Minibinder design against a Pedobacter HEPN AbiU2-like protein

A proline sits in a helix at one edge of this site, its ring offering a small nonpolar surface among acidic and amide side chains. It belongs to the target, a HEPN AbiU2-like domain-containing protein from an unclassified Pedobacter. All structures and binding changes described here were computed, and none was measured in the lab.

Target sequence: MDKTSFPLVILKEIKVLMKELHALLTTNNQIIEIYDYPSALIAYRSISVNEFYFDVMGPTVIGDEIIYRLHLCPTDETNQGISSYDLNIKNLTIRFKEWIELMKEYDSFSFTDDDVITKQYETEFYSDWEILDEDADDKAFEPDKQVLLYNWLTLLEHDLKSNEMVQEDDQIVEETAQLRADIQNLTKRQFILRFAKLMSKVKKTGLKLLYDVFDMAKKEALKKLLYGGIDVIGDITQHIHLL

Starting binder sequence: MQEIIDFLKNLRDRQGYGDIFQDSIDFLEDNLGMSIYDALSEAIEMAENDPNPSDTEIRVLKAFRDSGVGQ

Backbone model:
């Protein structure tokens, strides 16, 4: 945002708004993420359902009040449609909290016990592989780590395709390939969330499949890759090659 | 090889690393007939011998060569 776009009093309010929305994002970053939307002041979407969004446009002054245009989807629990509102900072923040609660309800909703089980596994994998780097919400992995993760996922995809428990058109294989293709576009935290979701589906398919494709060698390589320092990158590269 | 080139182009164009990968991209595009291992080894040697070497470029090229991507 360009400092010359608005008077200082408006820039100060935008800073307050950004701080408030960021605090809510930080406590809910397993469910929602910032995404790039043209001309938005800031835009949020559901990680699990990218069609669900909360897009905040730049302010205007209407009368004596600073007003933000909001575009959101879904509108509420009874209306999955898109709505547009003109809101002050207080009501915008309230609406964001309400939209976040709606996203939590969509994420927890299940038609079957299998979906609940998959979500439990996802939570376990995320906790086991959580990234604690300060830049995890803002930055992709370093370029050499991106290459090593790319190759690690290539090996995972190969092992999934070769396993007798994996059907020819299995979604797990396609999702692995998609995660590999997306690694250059994901922040560190987005990668771990997608990885946890993928591995939860592998575990739901079968414990034998999980142990076959995510064995001790792959686990140790991934631990070194995600948590190791620069001095161990050479060792990690050689270890991945031997997988 | 195109897989590696496309990865490097994303770093240049989408991730803000700019020209530090340009010479490697150009070399690999000009030498599609070489084995991936040999092409990357040559690109690494060229990067290491540059008057102003980039540690990032060298680490990425070594990661591709030694991890076996596309090989």
């Amino acid at each position: 945002m360009d400092k010359t776009s608005f008077p200082l009093v408006i820039l100060k309010e935008i800073k307050v708004l950004m701080k408030e929305l960021h605090a809510l994002l930080t406590t809910n970053n397993q469910i929602i993420e910032i995404y790039d939307y043209p001309s938005a002041l800031i835009a949020y979407r559901s990680i699990s359902v990218n069609e669900f969004y909360f897009d905040v446009m730049g302010p205007t002054v209407i009368g004596d009040e600073i007003i933000y245009r909001l575009h959101l989807c879904p509108t509420d629990e009874t209306n999955q449609g898109i709505s547009s509102y003109d809101l002050n900072i207080k009501n915008l923040t309230i609406r964001f909290k309400e939209w976040i609660e709606l996203m939590k309800e969509y994420d927890s909703f299940s038609f079957t016990d299998d979906d609940v089980i998959t979500k439990q596994y996802e939570t376990e994998f995320y906790s086991d592989w959580e990234i604690l780097d300060e830049d995890a919400d803002d930055k992709a992995f370093e370029p050499d780590k991106q290459v090593l993760l790319y190759n690690w996922l290539t090996l995972l995809e190969h092992d999934l395709k070769s396993n007798e428990m994996v059907q020819e058109d299995d979604q797990i294989v396609e999702e692995t390939a998609q995660l590999r293709a997306d690694i250059q576009n994901l922040t560190k935290r987005q990668f771990i969330l997608r990885f946890a979701k993928l591995m939860s589906k592998v575990k739901k398919t079968g414990l034998k499949l999980l142990y076959d494709v995510f064995d001790m060698a792959k686990k140790e390589a991934l631990k070194k890759l995600l948590y190791g320092g620069i001095d161990v990158i050479g060792d990690i590269t050689q270890h991945i090659h031997l997988l | 090889m195109q897989e590696i080139i496309d990865f490097l182009k994303n770093l240049r164009d989408r991730q803000g690393y700019g020209d530090i990968f340009q010479d490697s991209i150009d070399f690999l595009e000009d030498n599609l007939g070489m084995s991936i291992y040999d092409a990357l080894s040559e690109a690494i040697e060229m990067a290491e011998n540059d008057p102003n070497p980039s540690d990032t470029e060298i680490r990425v090229l070594k990661a591709f060569r030694d991890s076996g991507v596309g090989q």

The binder had 71 residues, so every higher number below belongs to the target. Its first helix laid Phe7 against the target's Gln146, Val147, Tyr150 and Gln184, and Leu11 against the proline, Pro143. Its fourth helix ran along Pro143, Asp144, Val147, Leu148 and Asn151. Each mutant was made from the current lead, initially this starting design, and compared with it.

Relative to the starting design, mutating valine 69 to phenylalanine made the predicted interaction stronger. In the loop after the fourth helix, valine had rested on the target's Tyr150 and Asn151. The ring kept both and also reached Val147, plausibly covering more nonpolar surface. Nearby, the backbone of Gly68 gained a hydrogen bond to His241, while Thr56 and Ser67 lost some packing. This mutant became the current lead.

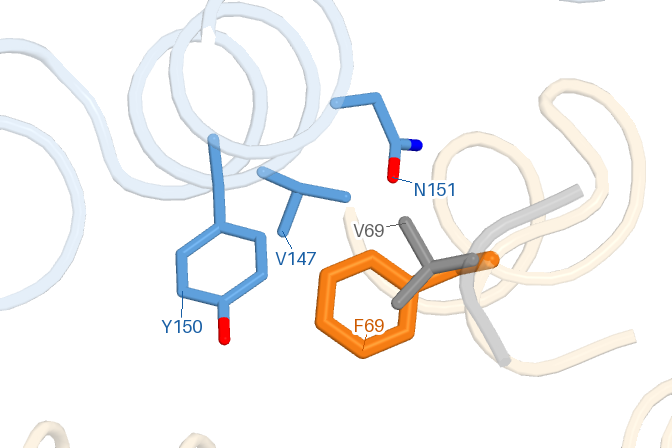
Valine 69 to phenylalanine beside Val147, Tyr150 and Asn151, with the old side chain gray, the new one orange and target residues blue. Dashes in these pictures mark polar contacts in a single prediction; a bond that most other predictions lack is treated as absent in the text.

Taken together, phenylalanine 7 to leucine, threonine 56 to lysine and alanine 63 to lysine appeared to disfavor predicted binding severely. No reliable bound arrangement emerged. Phe7 had been central to the first helix's contacts, Thr56 had only grazed Pro143, and Ala63 had sat against Asp144, Val147 and Leu148. Losing the ring or crowding a long, charged lysine into the alanine's place could each have done harm.

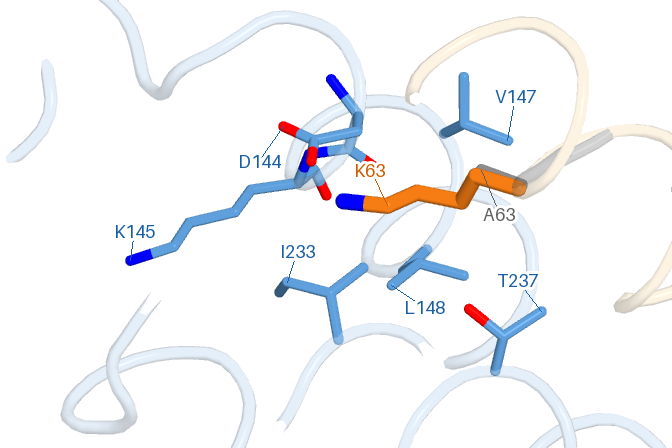
Alanine 63 to lysine, laid onto the earlier design's pose, near Asp144, Val147, Leu148 and Thr237.

Following mutation of glycine 68 to valine, modelled binding was reduced. This loop position traded its backbone hydrogen bond to His241 for one to Asn151, and the valine packed against Asn151, Thr154 and Leu155. The added contacts did not explain the decline, though a branched residue may have restricted a backbone that needed glycine's freedom.

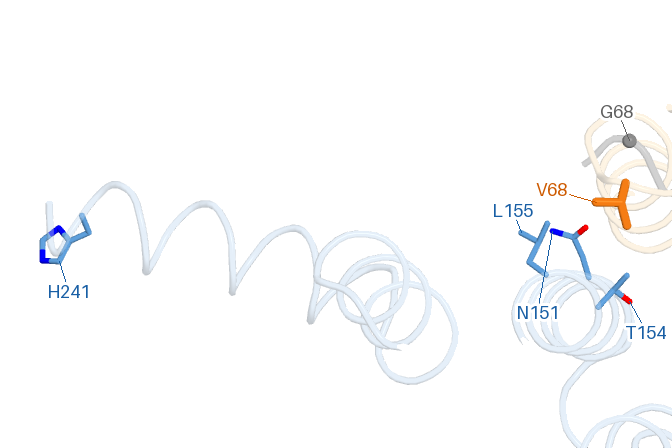
Glycine 68 to valine with Asn151, Thr154, Leu155 and His241.

All told, the mutant combining phenylalanine 7 to tryptophan with serine 67 to threonine was predicted to bind more strongly. Tryptophan kept the same partners, Gln146, Val147, Tyr150 and Gln184, and the backbone hydrogen bond to Gln184. At the end of the fourth helix, threonine packed on Asn151 in place of serine's hydrogen bonds to Asn151 and His241. Glu3 and Gly68 also lost their hydrogen bonds to the target. Broader nonpolar contact may have outweighed these losses, although neither mutation was tested alone. Both were carried forward in the new lead.

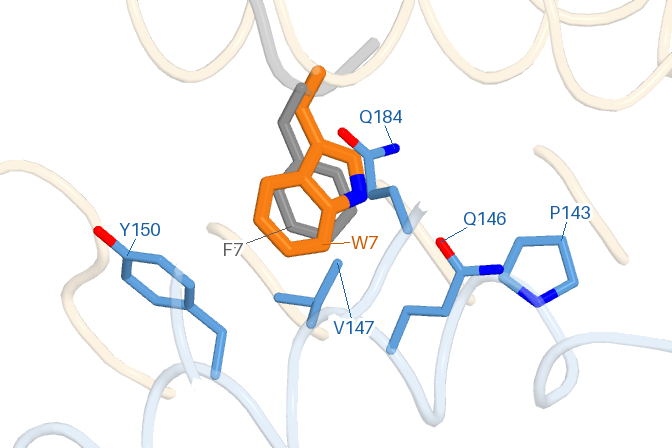
Phenylalanine 7 to tryptophan among Pro143, Gln146, Val147, Tyr150 and Gln184.

In the calculations, aspartate 66 to lysine appeared to be neutral. The aspartate, on the fourth helix, had leaned on the target's Thr237, whereas lysine found no lasting partner, and Arg59 slipped off Ile230. Those contacts seemed to matter little in this background, and the current lead stayed.

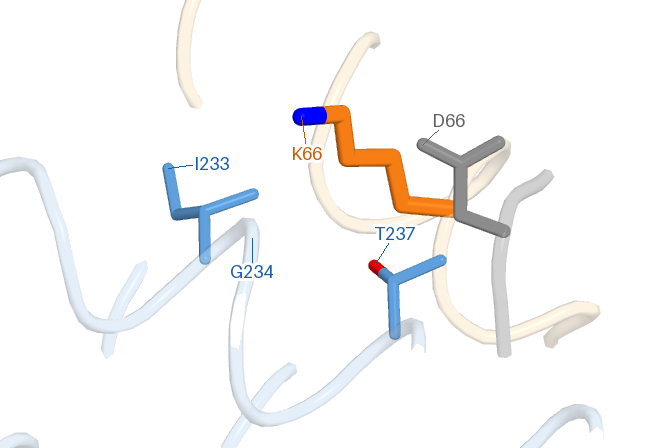
Aspartate 66 to lysine near Ile233, Gly234 and Thr237.

Compared with the current lead, alanine 63 to threonine with threonine 67 to tyrosine made the predicted interaction much weaker. Thr63 touched Val147 and Leu148 as alanine had. Tyr67 gave up packing on Asn151, hydrogen bonded to it through the backbone instead, and lay against Thr237, which Asp66 no longer touched. Both positions may have lacked room for a larger residue, and Thr63 also brought a hydroxyl to a nonpolar patch.

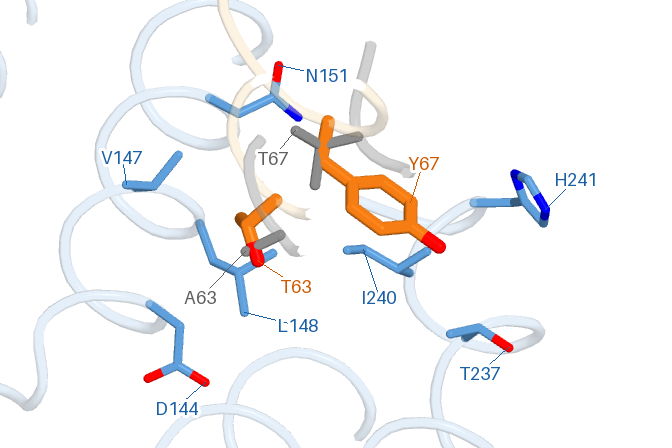
Alanine 63 to threonine and threonine 67 to tyrosine with Val147, Leu148, Asn151, Thr237 and His241.

As a pair, aspartate 66 to glycine and phenylalanine 69 to glutamine appeared to disfavor computed binding strongly. Glycine scarcely reached Thr237, glutamine failed to keep the ring's hold on Tyr150, and Arg59 lost its salt bridge to Asp144. Since Asp66 had already been replaced without cost, the missing ring was the likelier cause, though glycine could also have loosened the helix.

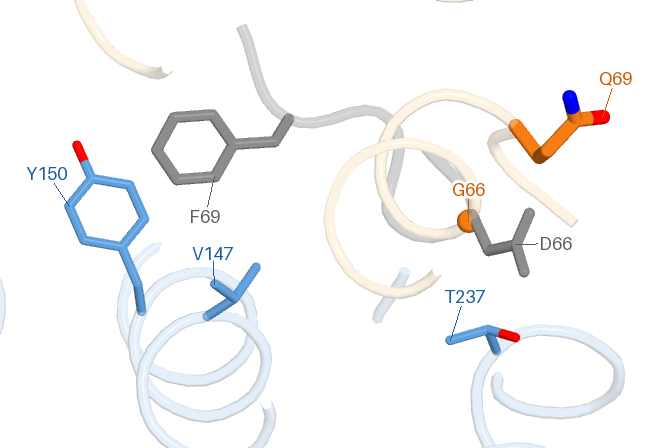
Aspartate 66 to glycine and phenylalanine 69 to glutamine with Val147, Tyr150 and Thr237.

After tryptophan 7 to phenylalanine and valine 60 to isoleucine, predicted binding fell sharply. The binder could no longer be placed with confidence. Valine, on the fourth helix, had fitted against Pro143 and Asp144. Earlier designs had docked with Phe7, which suggested that isoleucine's extra carbon was poorly accommodated, but the two effects were not separated.

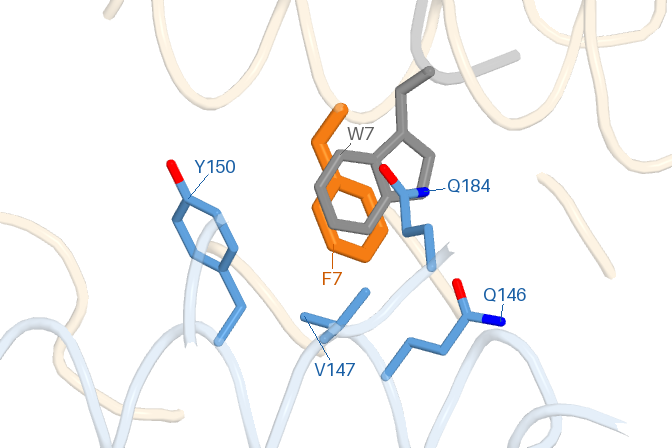
Tryptophan 7 to phenylalanine beside Gln146, Val147, Tyr150 and Gln184.

Overall, the mutant with tryptophan 7 to glutamine and glutamine 15 to serine was expected to bind far more weakly. Its position on the target was uncertain. A flexible amide would cover little of the surface that tryptophan had occupied, and serine was probably too short to keep the hydrogen bond from Gln15, in the loop after the first helix, to Gln146.

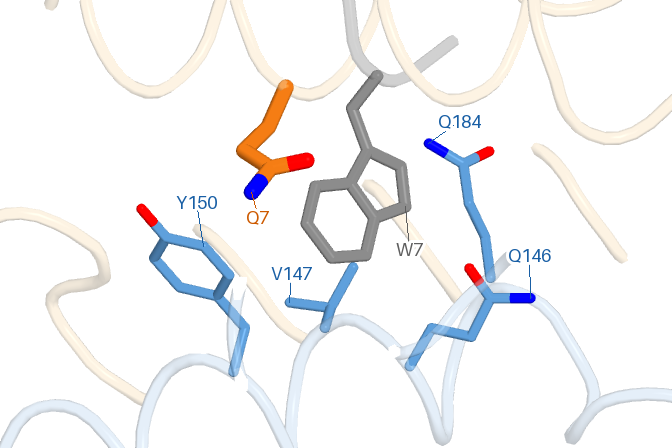
Tryptophan 7 to glutamine beside Gln146, Val147, Tyr150 and Gln184.

By prediction, valine 60 to tyrosine, glycine 68 to alanine and phenylalanine 69 to leucine appeared to compromise binding badly. Again there was no dependable model of the complex. Gly68 had no persistent target contact in the current lead, while Phe69 lay on Tyr150. Forcing a tyrosine into valine's place against Pro143 and Asp144 seemed a likely problem, though either loop mutation could have contributed.

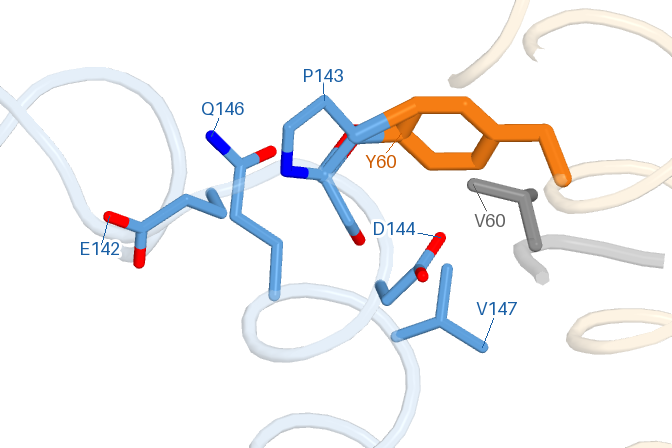
Valine 60 to tyrosine with Glu142, Pro143, Asp144, Gln146 and Val147.

Against the current lead, leucine 11 to phenylalanine, arginine 14 to lysine and aspartate 66 to lysine made the modelled interaction stronger. Phe11 stayed on Pro143, where an aromatic face is well suited to a proline ring, and the binder's Phe21 joined it there. Glu3 regained its hydrogen bond to Tyr150, and Gln15 bonded to the backbone of Gln184. Neither residue at position 14 held a steady target contact, while Lys66 now touched Thr237 and His241. Lys66 had been neutral alone, so Phe11 was a plausible but unproven source of the gain. All three passed into the new lead.

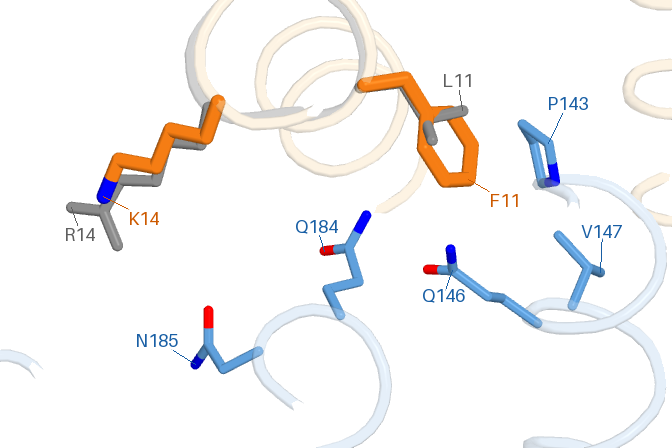
Leucine 11 to phenylalanine and arginine 14 to lysine near Pro143, Gln146, Val147, Gln184 and Asn185.

In combination, glutamate 3 to aspartate and phenylalanine 11 to valine appeared to disfavor predicted binding heavily. The shorter acid, early in the first helix, lost the hydrogen bond to Tyr150. Valine still touched Pro143, but Phe21 left it, Gln15 let go of the Gln184 backbone, and Arg59 lost a salt bridge to Glu142. The larger ring may have been supporting this whole corner of the interface.

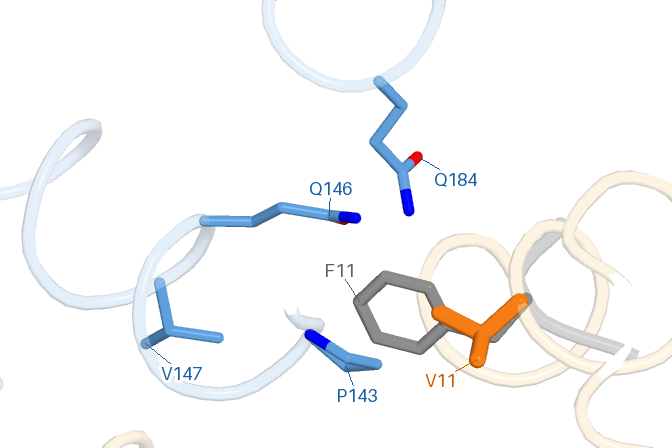
Phenylalanine 11 to valine with Pro143, Gln146, Val147 and Gln184.

Following glutamine 15 to asparagine, computed binding was greatly reduced. Glutamine had bridged Gln146 and the backbone of Gln184 with hydrogen bonds, and the same amide on a chain one carbon shorter hardly reached either. Phe11 picked up contacts with Gln146, Val147 and Gln184, but Trp7 lost its backbone hydrogen bond, Phe21 left Pro143, and Arg59 parted from Glu142. As a single mutation, this pointed clearly to the importance of reach at position 15.

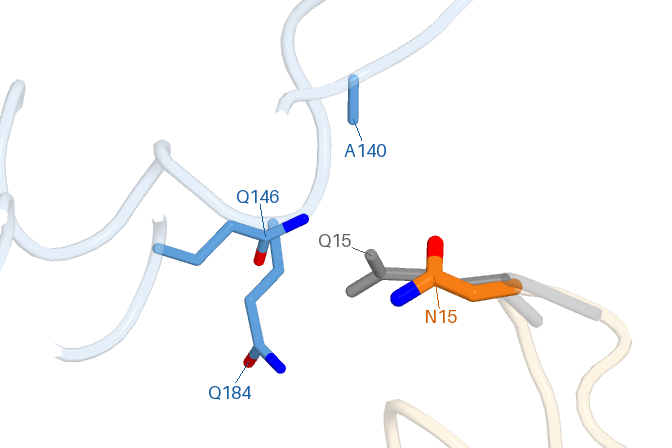
Glutamine 15 to asparagine near Ala140, Gln146 and Gln184.

On balance, the mutant carrying phenylalanine 11 to leucine, glutamine 15 to phenylalanine and phenylalanine 69 to leucine was predicted to bind much more weakly. Leu11 remained on Pro143, though without Phe21, and Leu69 kept Tyr150 but lost Val147. Phe15 rested on Gln184 and could not make glutamine's hydrogen bonds, while Trp7's backbone bond and Asn10's packing to Gln184 disappeared. The missing amide fitted the asparagine result, but the smaller leucines may have shared the blame.

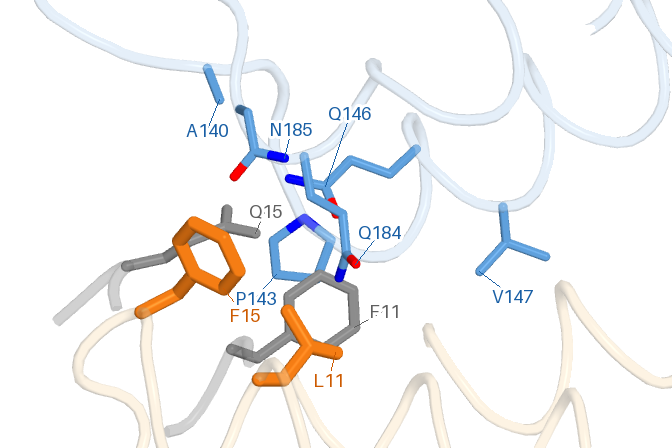
Phenylalanine 11 to leucine and glutamine 15 to phenylalanine with Pro143, Gln146, Val147 and Gln184.

As modelled, glutamate 3 to methionine, aspartate 6 to asparagine and asparagine 52 to aspartate appeared to be neutral for binding. Methionine packed on Tyr150 where glutamate had hydrogen bonded, suggesting that either kind of contact could serve. Position 6, on the first helix, and position 52, in a loop, had no regular target partner before or after. The current lead was retained.

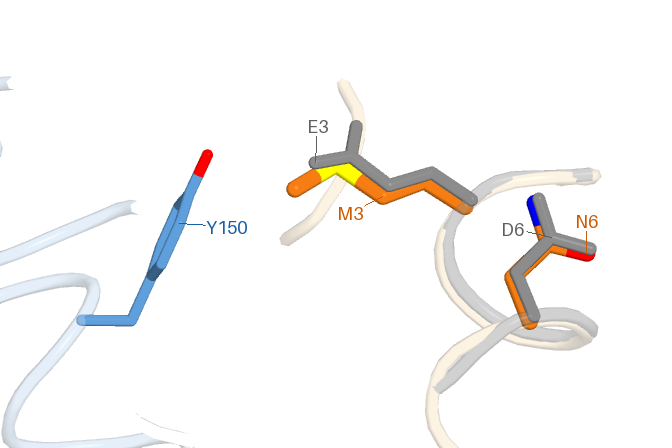
Glutamate 3 to methionine and aspartate 6 to asparagine near Tyr150.

The best design overall carried Trp7, Phe11, Lys14, Lys66, Thr67 and Phe69. It was predicted to bind far better than the start, with a confidently modelled interface.

Final binder sequence: MQEIIDWLKNFRDKQGYGDIFQDSIDFLEDNLGMSIYDALSEAIEMAENDPNPSDTEIRVLKAFRKTGFGQ

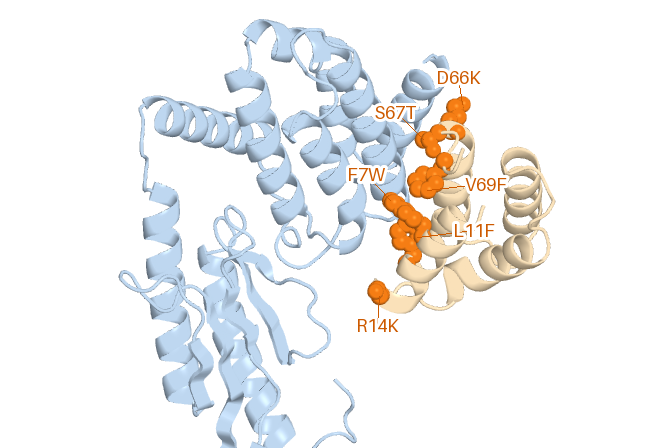
The final complex, with the target pale blue, the binder pale orange and the side chains that differ from the start as orange spheres.

For this target, the predictions favored aromatic coverage of the helix bearing Pro143, Val147 and Tyr150. That meant tryptophan at binder position 7, phenylalanine at 11 alongside Phe21 on the proline, and phenylalanine at 69, of which only the last was shown to help alone. They also favored glutamine at 15, long enough to hydrogen bond to both Gln146 and the Gln184 backbone. On the fourth helix, the best design kept compact residues, Val60, Ala63 and Thr67, with Arg59 pairing with the target's Glu142 and Asp144. Positions 3, 6, 52 and 66 appeared more forgiving. The changes to avoid were shortening Gln15 or removing its amide, replacing Gly68 with valine and, on the evidence of combined mutations, swapping the aromatic rings for smaller or polar side chains or adding bulk at 60 and 63.